Mutating a nanobody against a Ner DNA-binding domain

The target was a protein from Alphaproteobacteria containing a Ner winged helix-turn-helix DNA-binding domain; the sequence used may be just one domain of it.

Target sequence: MHMGMNSQKTLPTEPHERAVWVLGQLRLRGESYASISRKAGKSRFAARQAMYQPSAELERALADALEMPVHQLFPERFDGKGRRIHQERGAAA

Starting nanobody: QVQLVESGGGLVQAGGSLRLSCAASGFIFSLASFAWYRQAPGKEREWVAAIFSDGDTTKYADSVKGRFTISRDNAKNTVYLQMNSLKPEDTAVYYCYVLLGNDYWGQGTQVTVSA

Predicted complex (target, then binder):
Amino acid sequence: MHMGMNSQKTLPTEPHERAVWVLGQLRLRGESYASISRKAGKSRFAARQAMYQPSAELERALADALEMPVHQLFPERFDGKGRRIHQERGAAA
Amino acid sequence: QVQLVESGGGLVQAGGSLRLSCAASGFIFSLASFAWYRQAPGKEREWVAAIFSDGDTTKYADSVKGRFTISRDNAKNTVYLQMNSLKPEDTAVYYCYVLLGNDYWGQGTQVTVSA
Repeated sequence: MHMGMNSQKTLPTEPHERAVWVLGQLRLRGESYASISRKAGKSRFAARQAMYQPSAELERALADALEMPVHQLFPERFDGKGRRIHQERGAAA
Repeated sequence: QVQLVESGGGLVQAGGSLRLSCAASGFIFSLASFAWYRQAPGKEREWVAAIFSDGDTTKYADSVKGRFTISRDNAKNTVYLQMNSLKPEDTAVYYCYVLLGNDYWGQGTQVTVSA
């Protein structure tokens, strides 16, 4: 929906739209998904994959790069007290 | 359609100054954030500076802090990069970048700094 892109003052709720938004925010800061992955010592796709599959380490690295709390970047992955509700890799609800 | 057109590049002696311009069209300029990148021959594209849509927040690569200033003029839909105290290592093609849901890049303007 084009209107969702026009209200980018808040995070997009759709995962792909969020992933595109995050990449742009990274590039404004001289980063990319590949550079974040490299700094974390992971494969070049790890940070982008973390936009779709829970990964505590990469989620924190992405949030830190954007200078925002991790629970604000991935609200569906935290409870109402800000505690992570999914484990990295193979997590179950 | 989104257009970014860089200008103001050229040949300059070390210690000199240049001002680059990025004229933007096809979107609401005042709502966008911009960056400058540069690419020297044989090197990867390197981030130089950014200016965010609030107009007050700017960020710079360490290699250019204190020498380069990014600015914007919303009335002219133009982003500027004032480059002072230029060094031969600043020689590169400079690209304007904007985020609008997708990445958009200009075609670049050449800056050459001679000793």

The site centred on a helical stretch of the target bearing Gly24, Arg27, Leu28 and Arg29, flanked by the loop residues Gly30 and Glu67. The nanobody met it with its three variable loops (CDR1, CDR2 and CDR3) and with framework residues Tyr37 and Trp47. Numbering runs sequentially along each chain and follows no antibody scheme. All structures and binding effects here were computed, not measured.

In each round, a script mutated the best design so far, called the template. Mutations always refer to the binder.

Round 1 tried F52Y in CDR2, where Phe52 packed against the target's Leu28 and Arg29. The variant was predicted to bind less strongly. It could not be placed reliably on the target, perhaps because the added hydroxyl was awkward to bury against a leucine.

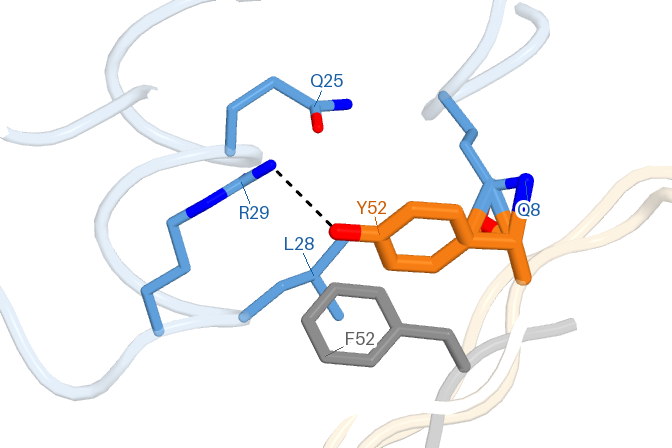
F52Y near the target's Leu28 and Arg29, with the old side chain gray, the new one orange and target residues blue. The close-ups each come from a single predicted structure, whose polar contacts are dashed; the description keeps to bonds found in a majority of the models.

Round 2 paired A35Y in CDR1, where Ala35 grazed the target's Leu28, with F52E. When both went into the binder, predicted affinity fell steeply. No dependable pose emerged. Tyrosine may have crowded the leucine, or glutamate may have been a poor substitute for a nonpolar ring.

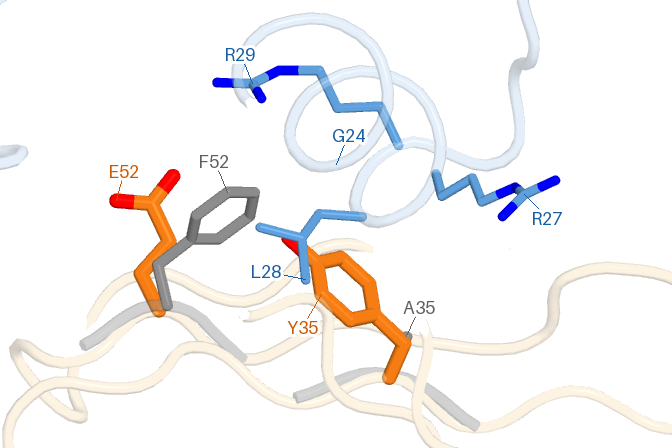
A35Y and F52E overlaid on the template's pose, near the target's Arg27, Leu28 and Arg29.

Round 3 combined F34L in CDR1 with Y97E in CDR3. Phe34 only brushed the target's Leu28, while Tyr97 lay against both Arg27 and Leu28. Modelling placed the variant far below the template, with its position unresolved. Glutamate might seem a natural partner for arginine, but it lacks the ring's broad packing surface. F34L could also have disturbed the fold.

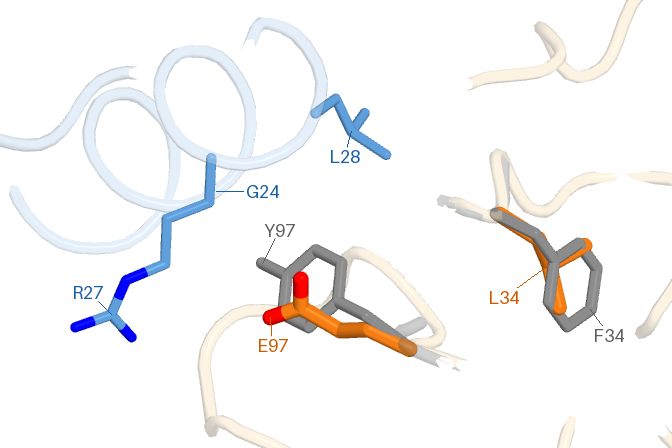
Y97E and F34L overlaid on the template's pose, near the target's Arg27 and Leu28.

Round 4 made A50W and K59R in CDR2. Ala50 lightly touched the target's Leu28, and Lys59 formed a salt bridge with its Glu67. In terms of predicted binding, this was a large step backward, and no clear pose was found. Since arginine kept the positive charge, the bulky tryptophan was the likelier cause.

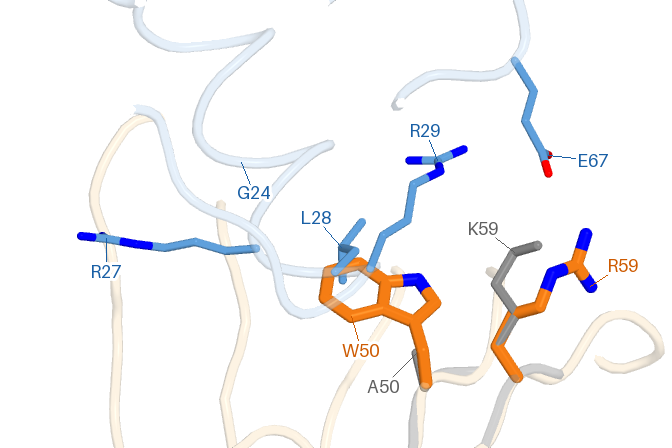
K59R and A50W overlaid on the template's pose, near the target's Leu28 and Glu67.

Round 5 tried D54V in CDR2 and D103E in CDR3. Asp54 had no lasting contact, whereas Asp103 packed on the target's Arg27 and formed a salt bridge with it. The mutations left predicted affinity about the same, so the template stayed. In a shifted pose, Glu103 kept the bridge and packed on the target's Gly24, while Val54 grazed Gly4. The binder's Tyr37 gained packing on Arg27, but its Lys59 neared the like-charged Arg29, so gains and costs may have cancelled.

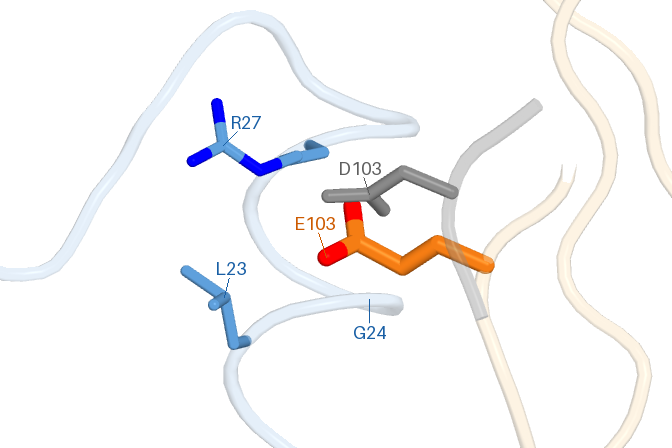
D103E near the target's Leu23, Gly24 and Arg27.

Round 6 joined S33M in CDR1, where Ser33 rested on the target's Leu28, with D103S at the salt bridge to Arg27. For this pair, predicted binding was much lower, and the pose was uncertain. Serine removed the bridging charge and methionine added bulk; either could have been responsible.

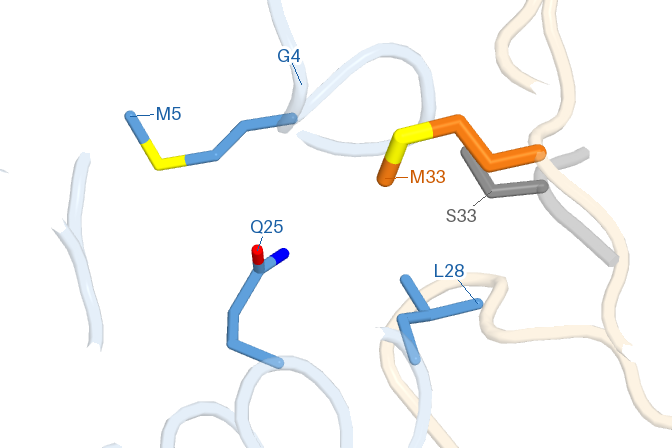
S33M near the target's Gln25 and Leu28.

Round 7 changed that same serine beside the target's Leu28 on its own, with S33I. The variant was predicted to bind far less strongly and had no reliable pose. A hydrophobic residue usually suits a neighbouring leucine, so the result suggested too little room for a branched side chain.

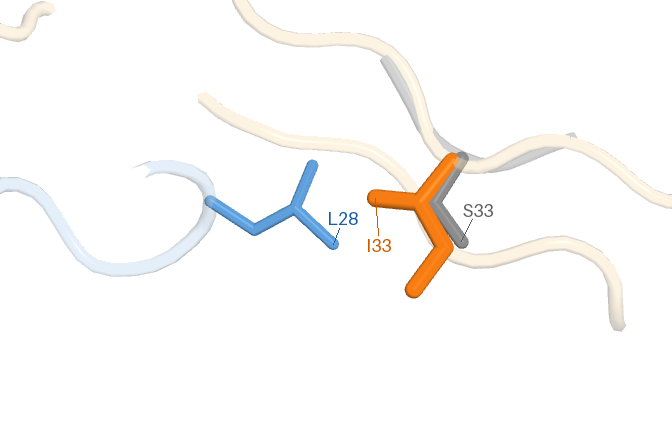
S33I overlaid on the template's pose, near the target's Leu28.

Round 8 brought A50D and K59Y to the alanine skimming the target's Leu28 and the lysine paired with its Glu67. With both in the binder, computed affinity dropped sharply, and the variant could not be positioned with confidence. Placing a charge beside leucine and removing a salt bridge were both plausible costs.

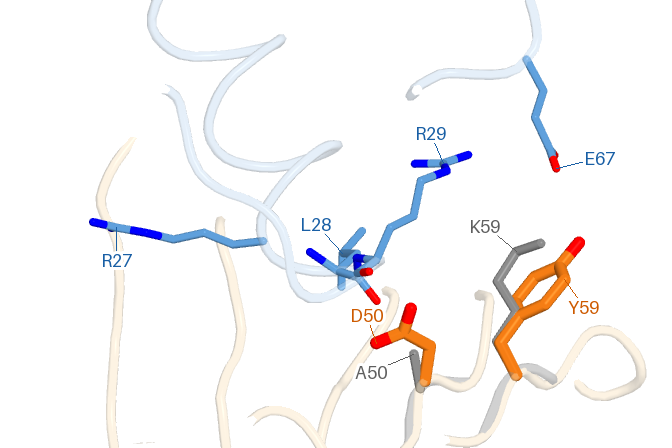
K59Y and A50D overlaid on the template's pose, near the target's Leu28 and Glu67.

Round 9 combined L31T in CDR1, where Leu31 made no stable contact, with D103E at the bridge to the target's Arg27. Modelling placed the variant above the template, and both mutations were carried forward. The pose shifted, with Thr31 packing on the target's Asn6 and the binder's Lys59 approaching Arg29. Glu103 kept the bridge and packed on Leu23 and Gly24. Its extra reach may have helped, but D103E had also appeared in the level result of round 5, so it could not take sole credit.

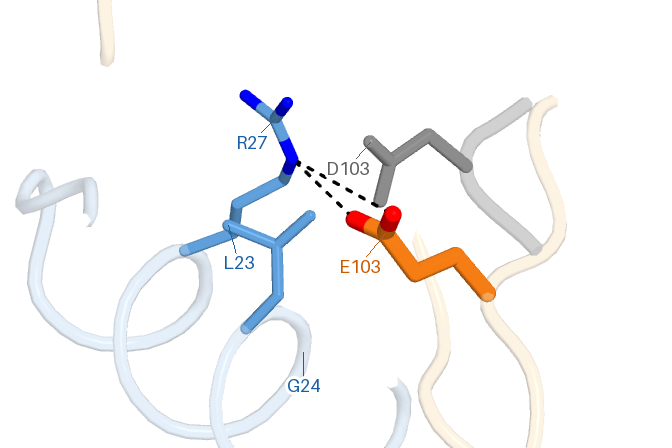
D103E beside the target's Leu23, Gly24 and Arg27.

Round 10 tested L100F in CDR3, where Leu100 just reached the target's Ser7 and Gln8. In terms of predicted binding, it was an improvement, and it joined the template. Phe100 itself made no steady contact, so the benefit was presumably indirect. The binder's Trp47 and Ala50 gained packing on the target's Leu28, and its Lys59 no longer sat close to Arg29.

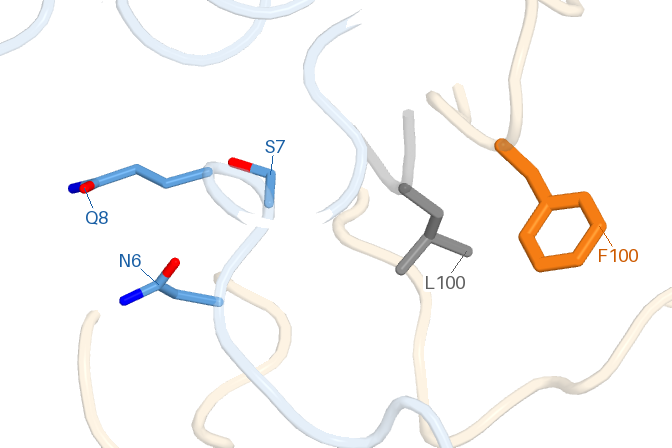
L100F near the target's Asn6, Ser7 and Gln8.

Round 11 made Y97M and N102Y in CDR3. Tyr97 packed on the target's Arg27 and Leu28, and Asn102 grazed Val20. The mutations compromised predicted affinity. Met97 kept both partners and Tyr102 packed on Val20, but the binder's Tyr37, Ala50 and Glu103 lost packing on Arg27, Leu28 and Leu23, respectively. A gain at the edge apparently did not repay a looser centre.

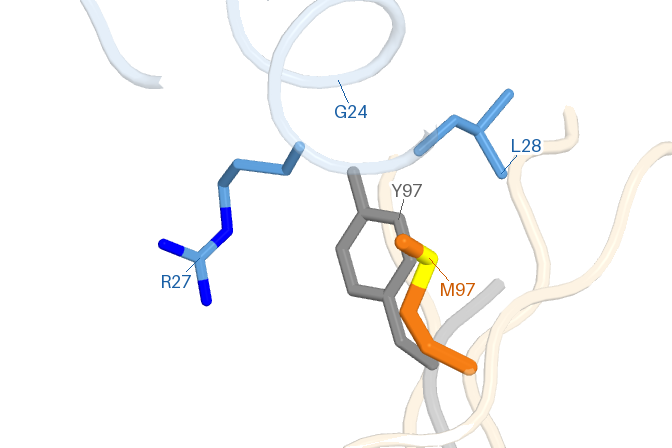
Y97M near the target's Gly24, Arg27 and Leu28.

Round 12 tried S33D, again at the serine against the target's Leu28. For this mutation, computed binding was lower. Asp33 still touched Leu28, but the pose moved, the binder's Ala50 lost that leucine, and its Lys59 drew near Arg29. A larger, charged group probably fitted this snug, nonpolar spot poorly.

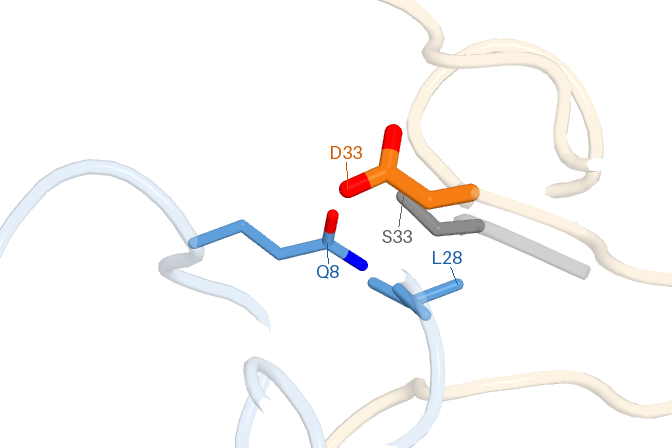
S33D near the target's Gln8 and Leu28.

Round 13 paired S53T in CDR2, where Ser53 had no consistent contact, with Y97H at the ring lying on the target's Arg27 and Leu28. The variant was expected to bind much less strongly, and no trustworthy pose was obtained. Histidine, smaller and more polar than tyrosine, was the more obvious suspect.

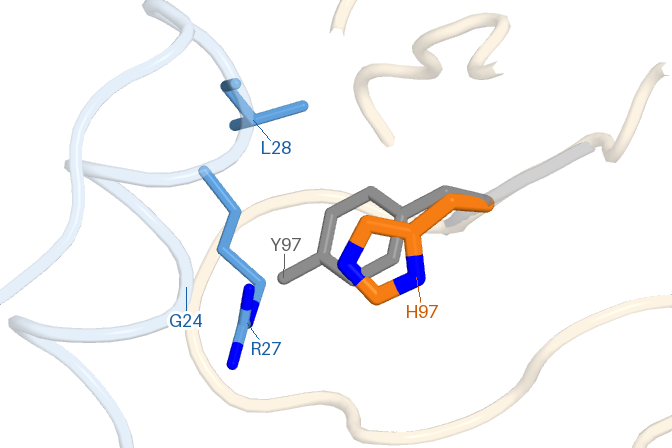
Y97H overlaid on the template's pose, near the target's Arg27 and Leu28.

Round 14 replaced two rings through F52L and Y97L. Both had packed on the target's Leu28, with Phe52 also covering Arg29 and Tyr97 covering Arg27. When the leucines went in, predicted affinity fell a long way. In the altered pose, Leu52 kept only Leu28 and Leu97 only Arg27. The binder's Ala35 gained Leu28, while its Glu103 lost Leu23. Each flat ring had seemingly spanned two target residues in a way leucine could not.

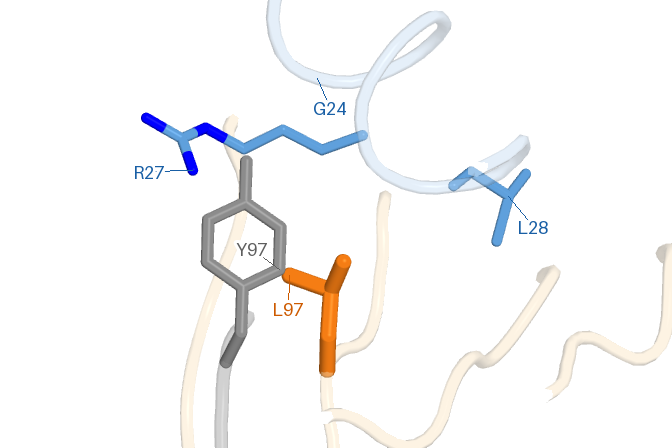
Y97L near the target's Gly24, Arg27 and Leu28.

Round 15 combined Y97H, at the tyrosine touching the target's Arg27 and Leu28, with L99Y in CDR3, where Leu99 packed on Gly24. Modelling put the variant well below the template. The pose shifted, and Tyr99 hydrogen-bonded to the target's Asn6 and packed on Val20, Trp21 and Gly24. His97, however, held only Arg27, and losing Leu28 may have outweighed those additions.

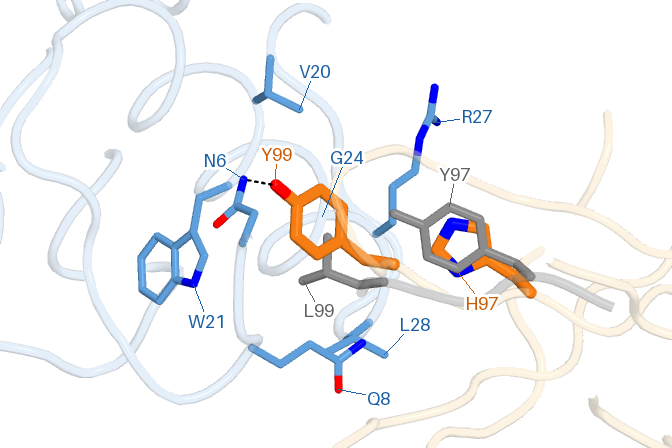
L99Y and Y97H near the target's Val20, Trp21, Gly24, Arg27 and Leu28.

Round 16 made I28T in CDR1, where the binder's Ile28 had no steady contact, together with L99Y opposite the target's Gly24. In terms of predicted binding, this was a step forward, and both mutations entered the template. Thr28 made no lasting contact either, while Tyr99 spread across the target's Val20, Trp21 and Gly24. Glycine has no side chain, which probably left room for the ring. The gain came although the binder's Ala50 lost Leu28 and its Lys59 neared Arg29. Tyr99 was the likelier contributor, though it was never tested alone.

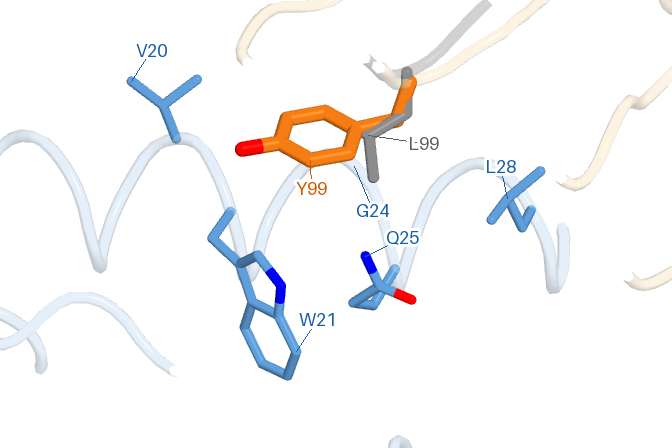
L99Y near the target's Val20, Trp21 and Gly24.

Round 17 applied F52Y and Y97V to the two rings that met the target's Leu28 and its flanking arginines. The mutations severely compromised predicted affinity, leaving no convincing pose. F52Y had already fared worse alone, and the short valine probably gave up further packing.

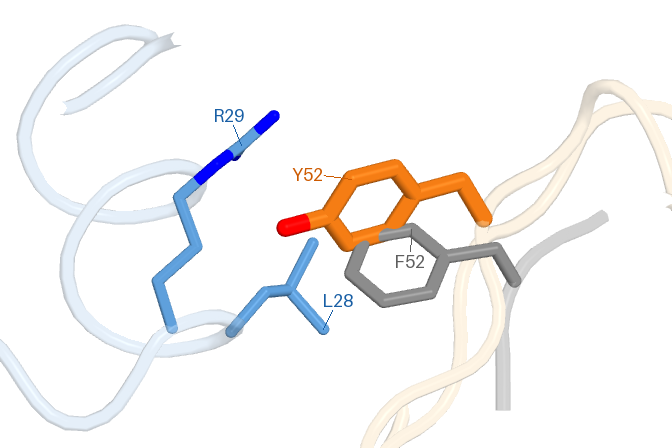
F52Y near the target's Leu28 and Arg29.

Round 18 tried A32V in CDR1 and S53A in CDR2. Ala32 lacked a stable contact, and Ser53 by now brushed the target's Met5. For this pair, predicted binding was roughly steady, and the template was kept. Val32 found no firm partner, Ala53 grazed the target's Gly4 and Asn6, and the binder's Ala35 gained packing on Leu28. These modest changes at the rim seemed to matter little.

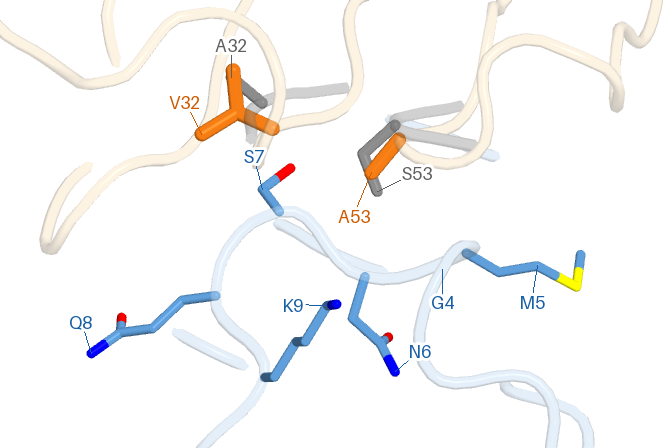
S53A and A32V near the target's Gly4, Met5 and Asn6.

Round 19 made T31W and S33F in CDR1. Thr31 no longer had a steady contact, while Ser33 still sat against the target's Leu28. The variant was predicted to bind far less strongly, and its placement was unresolved. Crowding at position 33 would fit the earlier rounds, though the tryptophan may have contributed.

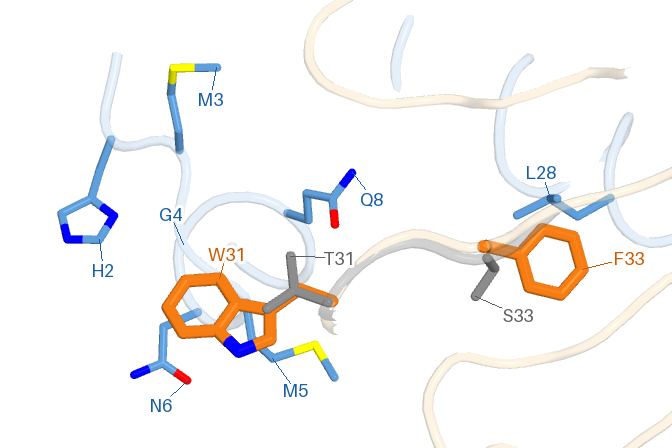
T31W and S33F overlaid on the template's pose, near the target's Met5, Asn6 and Leu28.

The best design overall came from round 16 and carried I28T, L31T, L99Y, L100F and D103E. It was predicted to bind far better than the starting nanobody, with moderate confidence in the modelled interface.

Final nanobody: QVQLVESGGGLVQAGGSLRLSCAASGFTFSTASFAWYRQAPGKEREWVAAIFSDGDTTKYADSVKGRFTISRDNAKNTVYLQMNSLKPEDTAVYYCYVYFGNEYWGQGTQVTVSA

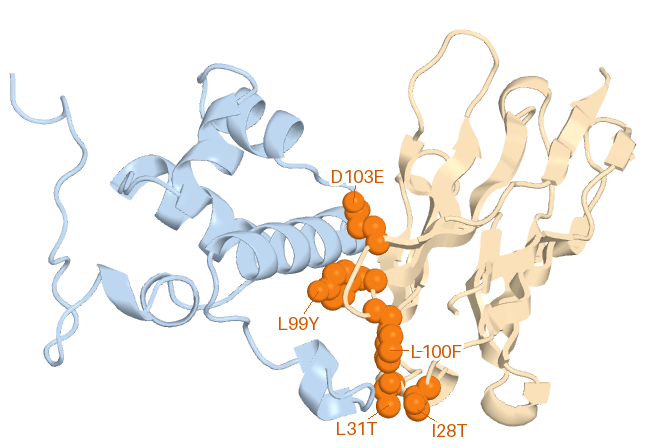
The final complex, with the target pale blue, the binder pale orange and side chains that differ from the start shown as orange spheres.

The predictions favored a binder built around the target's Arg27, Leu28 and Arg29. They preferred the binder's Phe52 and Tyr97, whose rings each covered the leucine and one arginine, and a small, uncharged serine at position 33. An acid at position 103, finally glutamate, paired with Arg27, and tyrosine at 99 covered the target's Val20, Trp21 and Gly24. Phe100 appeared to help indirectly. In the framework, which was never mutated, Tyr37 and Trp47 hydrogen-bonded to the backbone of Arg27 and Leu28, respectively, and Trp105 packed on Arg27.

The predictions argued against replacing either central ring, even with a close relative, and against bulk or charge at binder position 33. Large residues at 35 and 50, or an acid at 50, also looked unfavorable, though these were tried only in pairs. The role of the binder's Lys59 remained unsettled, since it ended near the target's positive Arg29 without its original bridge to Glu67. Overall, the models favored adding contacts at the edge only while the packing around the target's Leu28 stayed largely intact.